# Reading a minibinder's interface with the afadin PDZ domain

The target is the PDZ domain of mouse afadin, a scaffolding protein at cell junctions. The site is a groove between a strand and a helix, bordered by loops and a neighbouring strand.

Target sequence: IITVTLKKQNGMGLSIVAAKGAGQDKLGIYVKSVVKGGAADVDGRLAAGDQLLSVDGRSLVGLSQERAAELMTRTSSVVTLEVAKQG

Starting minibinder, 84 residues: DNEESAENRDSMIIIEAEEPDGLYALVYIKDGDRVYVLRLKVKKFDDELLGKLWNKGRSILKSSKTIEEVLRKIREGFLEIINQ

The two are predicted to dock like this:
Amino acid sequence: IITVTLKKQNGMGLSIVAAKGAGQDKLGIYVKSVVKGGAADVDGRLAAGDQLLSVDGRSLVGLSQERAAELMTRTSSVVTLEVAKQG
Amino acid sequence: DNEESAENRDSMIIIEAEEPDGLYALVYIKDGDRVYVLRLKVKKFDDELLGKLWNKGRSILKSSKTIEEVLRKIREGFLEIINQ
Repeated sequence: IITVTLKKQNGMGLSIVAAKGAGQDKLGIYVKSVVKGGAADVDGRLAAGDQLLSVDGRSLVGLSQERAAELMTRTSSVVTLEVAKQG
Repeated sequence: DNEESAENRDSMIIIEAEEPDGLYALVYIKDGDRVYVLRLKVKKFDDELLGKLWNKGRSILKSSKTIEEVLRKIREGFLEIINQ
């Protein structure tokens, strides 16, 4: 698990998807894509398939992708993510 | 009131939503303390479409002064891209 702090520059440049992992009862939020040139791409630590565990200390576990997107959109210009690398 | 800095336009997320009648792009936009959501029907999502939409939306956020103008321009501009 790593902690990634990003400064948003017109957004983070991430698309997300909610999915259940094998043997999991709860949805997890995963990086679907990292947009070229966006803040996450420039930072370089996030990749498609990584799980986003929390944003600014708020858990994303169990949330729908729509609820998670809303929560992530509400964040200020500096965002702290906890990430479970999948590879 | 004076316009704020570009921080009103520093939050946009685009996700895919699968519905029984097809696929949608959901565009989340922050304006102050509010989050606005646009739903636009699409035929497919790939990294190319996402990149085009995100870059267009970023440009609109950067250049527009009101949330109404942003929402209108995003709806119009994204539909152009989606329909090619």

The target's L14, S15 and I16 form one side of the groove, and its helix from Q65 to R74 forms the other. Alongside lie the target's K8 to G13 loop and its stretch from K32 to K36.

All structures and binding effects here come from computation rather than measurement. Each design is made from, and compared with, the template, meaning the best design so far. Substitutions are always in the binder, and residues belong to the binder unless identified as the target's.

## The target's loops

Q: Is the G51Q design predicted to bind less or more avidly than the starting template?

A: More avidly. G51, in the binder's second helix, has no side chain and only grazes target V35. Glutamine reaches target K36, rests against it and hydrogen bonds to its backbone. Elsewhere, W54 picks up target G37 and Y28 loses target E66. The gain probably comes from spanning a gap with a side chain that can pair with exposed backbone. G51Q joins the template.

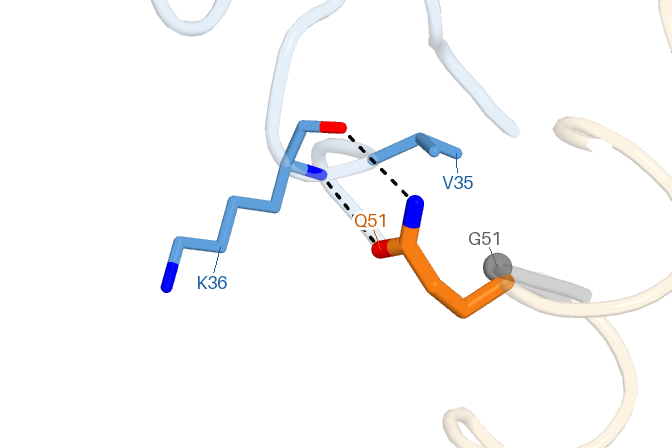
G51Q beside target V35 and K36, with the old side chain in gray, the new one in orange and target residues in blue. Dashes in these pictures mark polar contacts in a single prediction; the text follows the consensus of the predictions, so the two can differ.

Q: Would D10F be considered an affinity-maturing change?

A: Yes, it matures predicted affinity. In the template, D10 sits in the loop before the first strand and only skims the target's K8 to G11. F10 makes a backbone hydrogen bond to target N10, and its neighbours join in: E7 and M12 bond to that residue through their backbones, while S11 leans on it.

Some packing is lost, namely S11 with target T73, I13 with target M72 and W54 with target G37. The benefit seems to come from how the loop settles, since no packing by the new ring is evident. D10F is carried forward.

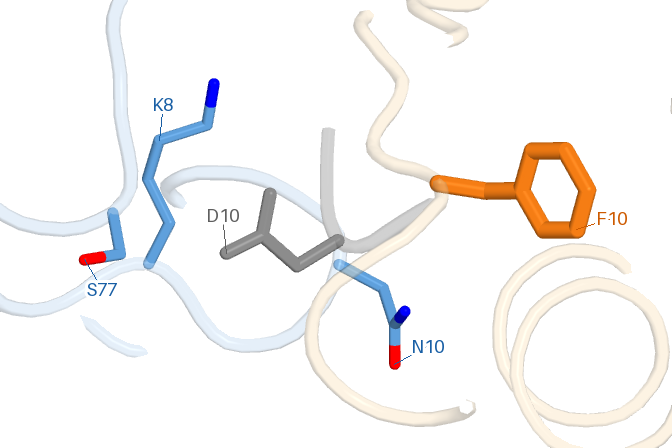
D10F with target K8, N10 and S77.

## The binder's strands and the adjoining loop

Q: True or false: the I15F design would outperform the template in binding the target.

A: False, it is predicted to underperform badly. I15, on the first strand, nestles against Q65, E66 and A69 of the target helix. With phenylalanine there, the binder can no longer be placed reliably on the target. A rigid ring is probably too bulky for a space that suits isoleucine. The template keeps I15.

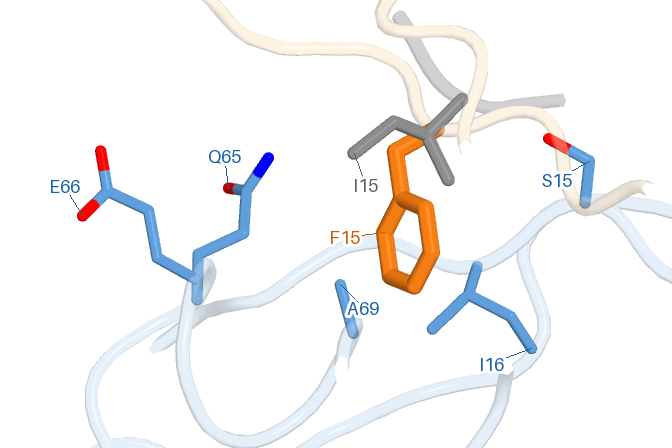
I15F with target S15, I16, Q65, E66 and A69.

Q: Is I29R a gain, a loss or neutral for predicted binding?

A: A large loss. I29, on the second strand, hardly meets the target, just brushing its T73, yet the arginine design has no dependable binding mode. The contacts do not explain this. One possibility is that a long, charged side chain disturbs the binder's own fold. I29 stays.

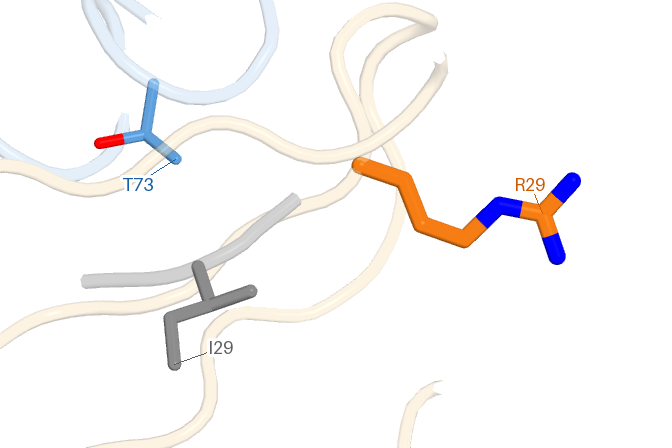
I29R, laid onto the template's pose, near target T73.

Q: Does E16P/Y28F compromise binding relative to the template?

A: No, it is predicted to roughly match it. On the first strand, proline replaces E16's salt bridge to target K32 with simple packing, and the backbone hydrogen bond to target Q65 survives. On the second, F28 keeps tyrosine's contacts with target A69, E70 and T73, and both F28 and L26 now touch target E66.

Neither the salt bridge nor the tyrosine hydroxyl looks essential, although the two substitutions could be offsetting each other. Neither is adopted.

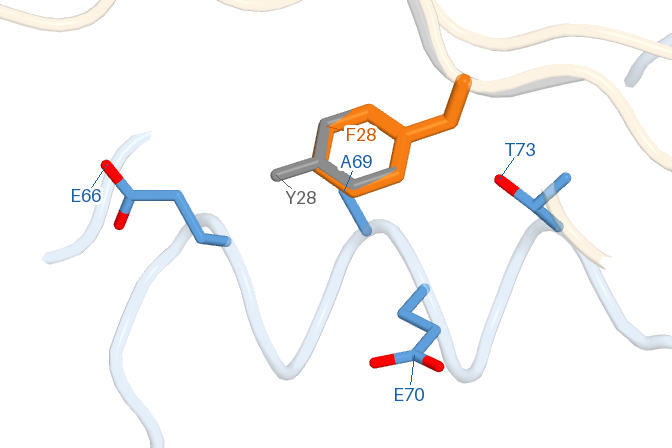
Y28F with target E66, A69, E70 and T73.

Q: Is the F10V design expected to bind less or more avidly than the template?

A: Far less avidly. F10 holds target N10 through its backbone, and with valine no trustworthy complex emerges. Valine has the same backbone atoms, so that bond alone cannot account for the drop. Its branching close to the backbone may favor a different loop shape. F10 is retained.

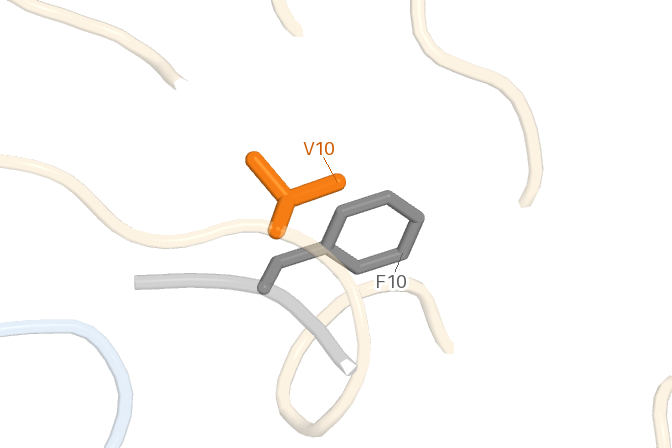
F10V, with no target residue close enough to be drawn.

Q: Would A17E count as an affinity-maturing substitution?

A: No, computed affinity stays about flat. A17, on the first strand, lies at the fringe of target Q65 and E66. Glutamate brings a negative charge close to that of target E66, with little apparent cost, perhaps because water screens the repulsion at this edge. The template keeps alanine.

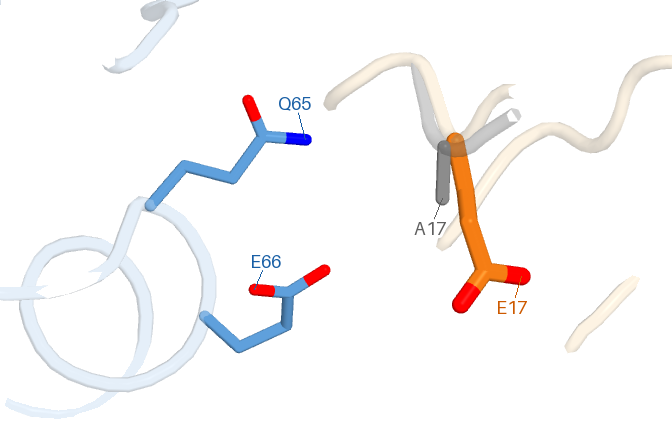
A17E with target Q65 and E66.

## The binder's second helix and the loop at position 10

Q: True or false: the L50V design would outperform the template.

A: False, it is expected to underperform. From the second helix, L50 lies against both S15 and V35 of the target. The shorter valine keeps target S15 but no longer reaches target V35.

The first strand's contacts also shift. I13 trades target A69 for target I16 and M72, I15 trades target E66 for target I16, and E16 loses its backbone bond to target Q65. Lost hydrophobic contact with target V35 is a plausible cause, though these shifts may contribute. L50 stays.

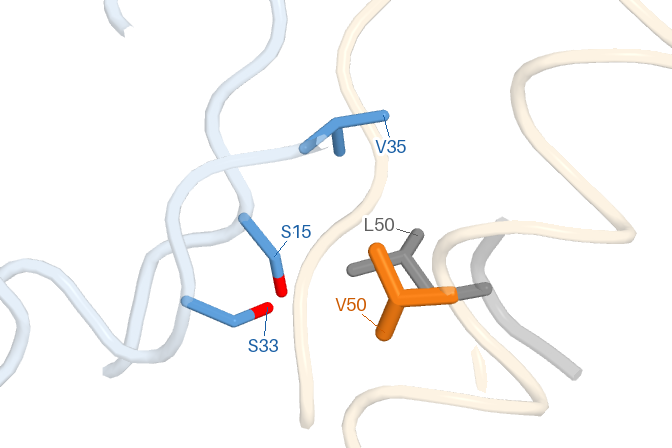
L50V with target S15, S33 and V35.

Q: How should L50H be labelled for binding: gain, loss or neutral?

A: Neutral, as modelled. Histidine preserves leucine's contacts with target S15 and V35, adds target L14 and hydrogen bonds to target S33. Q51 also meets target V35, but D47 gives up its own bond to target S33, so the serine essentially changes partners. Together with L50V, this suggests that reaching target V35 matters more than being strictly nonpolar. The template is unchanged.

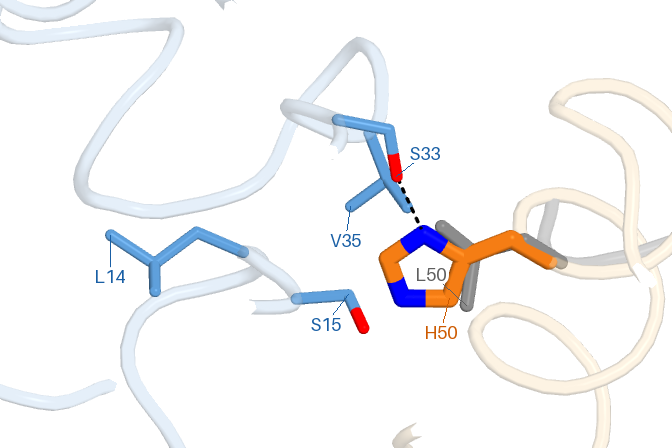
L50H with target L14, S15, S33 and V35.

Q: Does F10R compromise binding relative to the template?

A: Yes, it severely compromises predicted binding. Where F10 supports a backbone bond to target N10, arginine leaves the binder without a convincing placement. Both a small nonpolar residue and a long cationic one thus fare badly where the original aspartate is workable. The contacts offer no simple rule for this, though a sensitive loop conformation could be responsible. F10 remains.

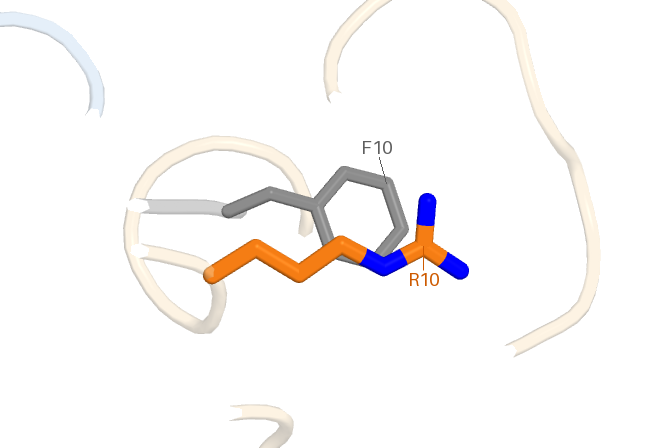
F10R, with no target residue near enough to appear.

Q: Does the W54D design bind less or more avidly than the template in the prediction?

A: Much less avidly. W54, on the second helix, covers target G11, G13 and V35. Glycines leave their backbone open, making a good resting place for a broad, flat ring. Aspartate is small, charged and costly to remove from water, which likely explains why no reliable bound arrangement is found. W54 is kept.

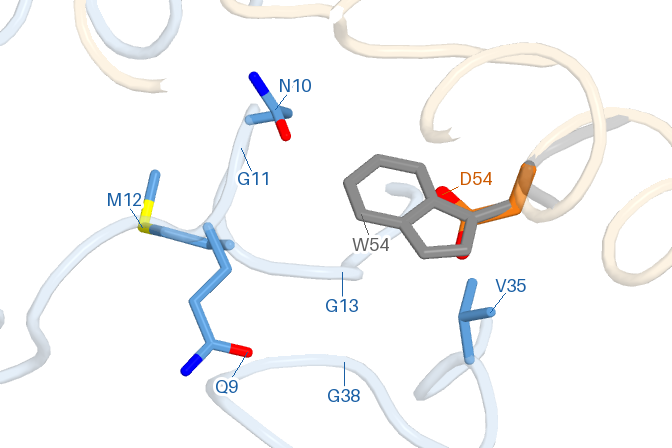
W54D, laid onto the template's pose, with target Q9, N10, G11, M12, G13, V35 and G38.

## The groove and its rims

Q: Would I13M be considered an affinity-maturing change?

A: Yes, it matures modelled affinity. I13, on the first strand, rests only against target A69 in the template. Methionine keeps that contact and extends to target I16 and M72, bridging the two sides of the groove. Its longer, flexible, unbranched chain appears to fit this hydrophobic pocket better. The design improves even though L50 slips off target S15, and I13M enters the template.

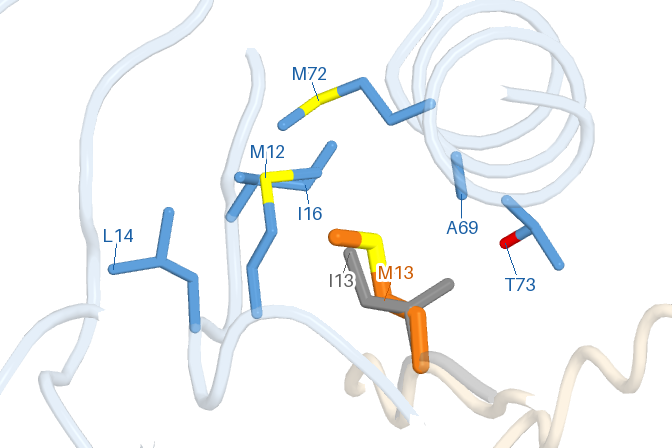
I13M with target M12, L14, I16, A69, M72 and T73.

Q: True or false: the E7K/K62R design would outperform the template.

A: True, it is predicted to outperform it. In the first helix, K7 makes the same backbone bond to target N10 as E7. In the second, K62 scarcely reaches target N10, whereas R62 lies against it and forms a hydrogen bond. Meanwhile, R58 loses a hydrogen bond and packing with target Q9.

Arginine's flat, donor-rich tip is a natural partner for asparagine, but the charge reversal at position 7 may also matter, so the credit belongs to the pair. Both are carried forward.

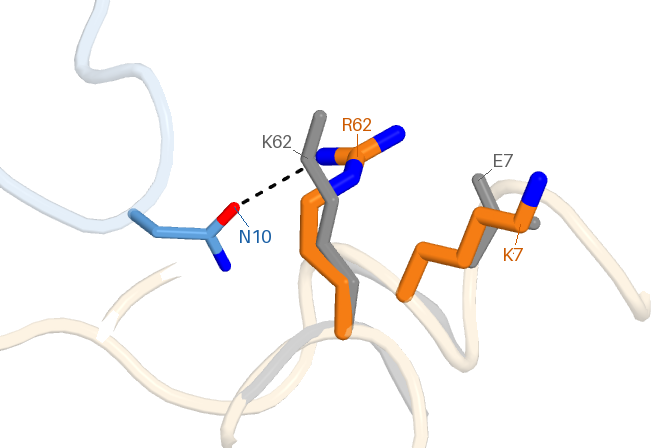
E7K/K62R with target N10.

Q: Is Y28V a gain, a loss or neutral for computed binding?

A: A heavy loss. Y28 stretches from the second strand across A69, E70 and T73 of the target helix, and with valine the binder's position becomes uncertain. Since phenylalanine is tolerated in E16P/Y28F, the important feature is probably the ring, whose reach and surface valine cannot supply. Y28 stays.

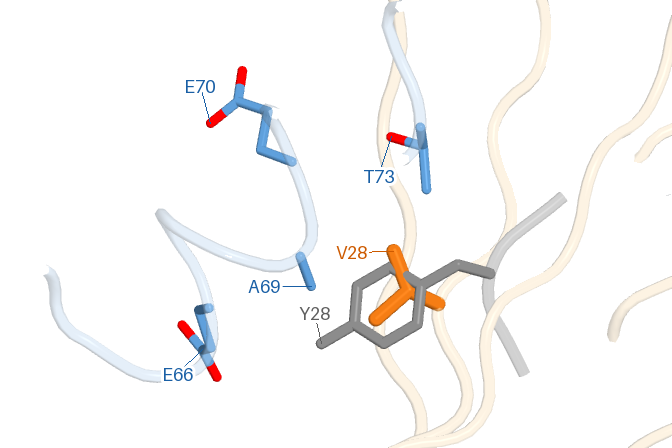
Y28V with target E66, A69, E70 and T73.

Q: Does M13L/K30N compromise binding relative to the template?

A: Yes, it is expected to. L13 retains target A69 but loses target I16 and M72, much like the earlier isoleucine. On the second strand, K30 runs along target T73, R74 and T75. The shorter N30 hydrogen bonds to the backbone of target T73 and R74 but packs only against the former, and D33 loses its backbone bond to target R74.

The new bonds apparently fail to repay what is lost, though neither substitution can be blamed alone. The template keeps M13 and K30.

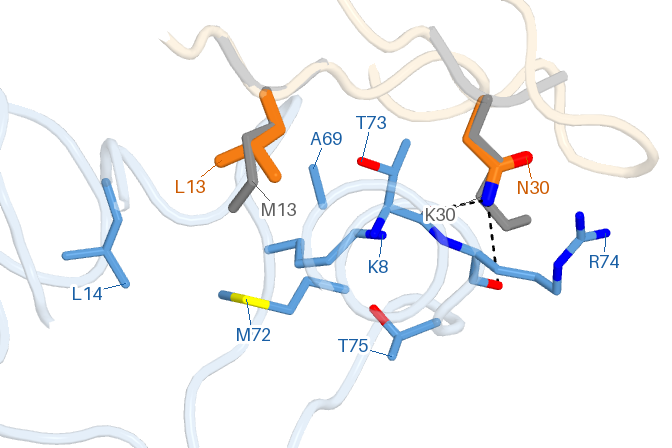
M13L/K30N with target K8, L14, A69, M72, T73, R74 and T75.

Q: Is the W54V/R62Y design predicted to bind less or more avidly than the template?

A: Far less avidly. Both substitutions are in the second helix, where W54 covers target G11, G13 and V35 and R62 bonds to target N10. Without them, no credible complex is obtained. Valine offers much less surface than tryptophan, and tyrosine lacks arginine's flexibility and array of donors. W54D makes the missing tryptophan a reasonable suspect, but this design cannot separate the two effects. Neither substitution is kept.

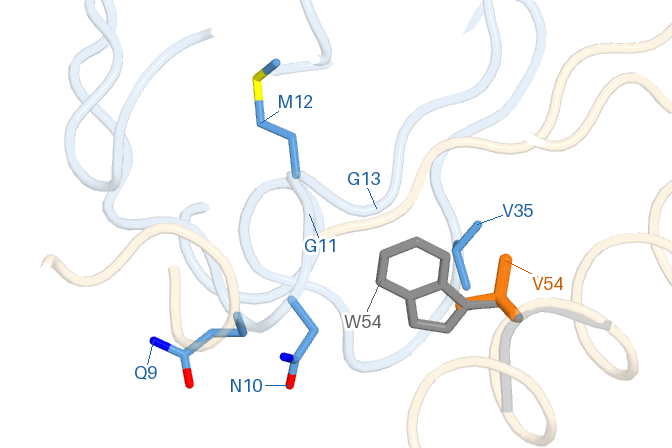
W54V, laid onto the template's pose, with target Q9, N10, G11, M12, G13 and V35.

## The whole interface

The best design overall is E7K/D10F/I13M/G51Q/K62R. It is predicted to bind far better than the start, and its interface is modelled with confidence.

Final sequence: DNEESAKNRFSMMIIEAEEPDGLYALVYIKDGDRVYVLRLKVKKFDDELLQKLWNKGRSILRSSKTIEEVLRKIREGFLEIINQ

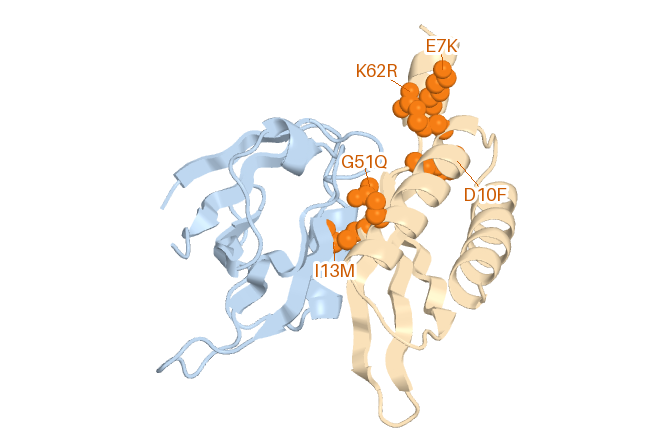
The final complex, with the target in pale blue, the binder in pale orange and side chains that differ from the start as orange spheres.

In the groove, the predictions favor a binder strand held by backbone bonds from I14 and E16 to target S15 and Q65. Position 13 does best with a long, flexible hydrophobic side chain that reaches target I16 and M72, while position 15 prefers compact isoleucine to a bulky ring.

On either flank, they favor aromatic surface: a ring at position 28 against the target helix, and tryptophan at 54 over the target's glycines. Position 50 should reach target V35, as leucine and histidine do, and glutamine at 51 adds a bond to the backbone of target K36. Around target N10, the favored arrangement is phenylalanine at 10 together with the K7 and R62 pair.

Charge at positions 16 and 17 appears to matter less. The predictions argue against shrinking positions 28, 50 or 54, putting arginine at 29, or assuming that a residue such as F10 is free to change because it contacts the target only through its backbone.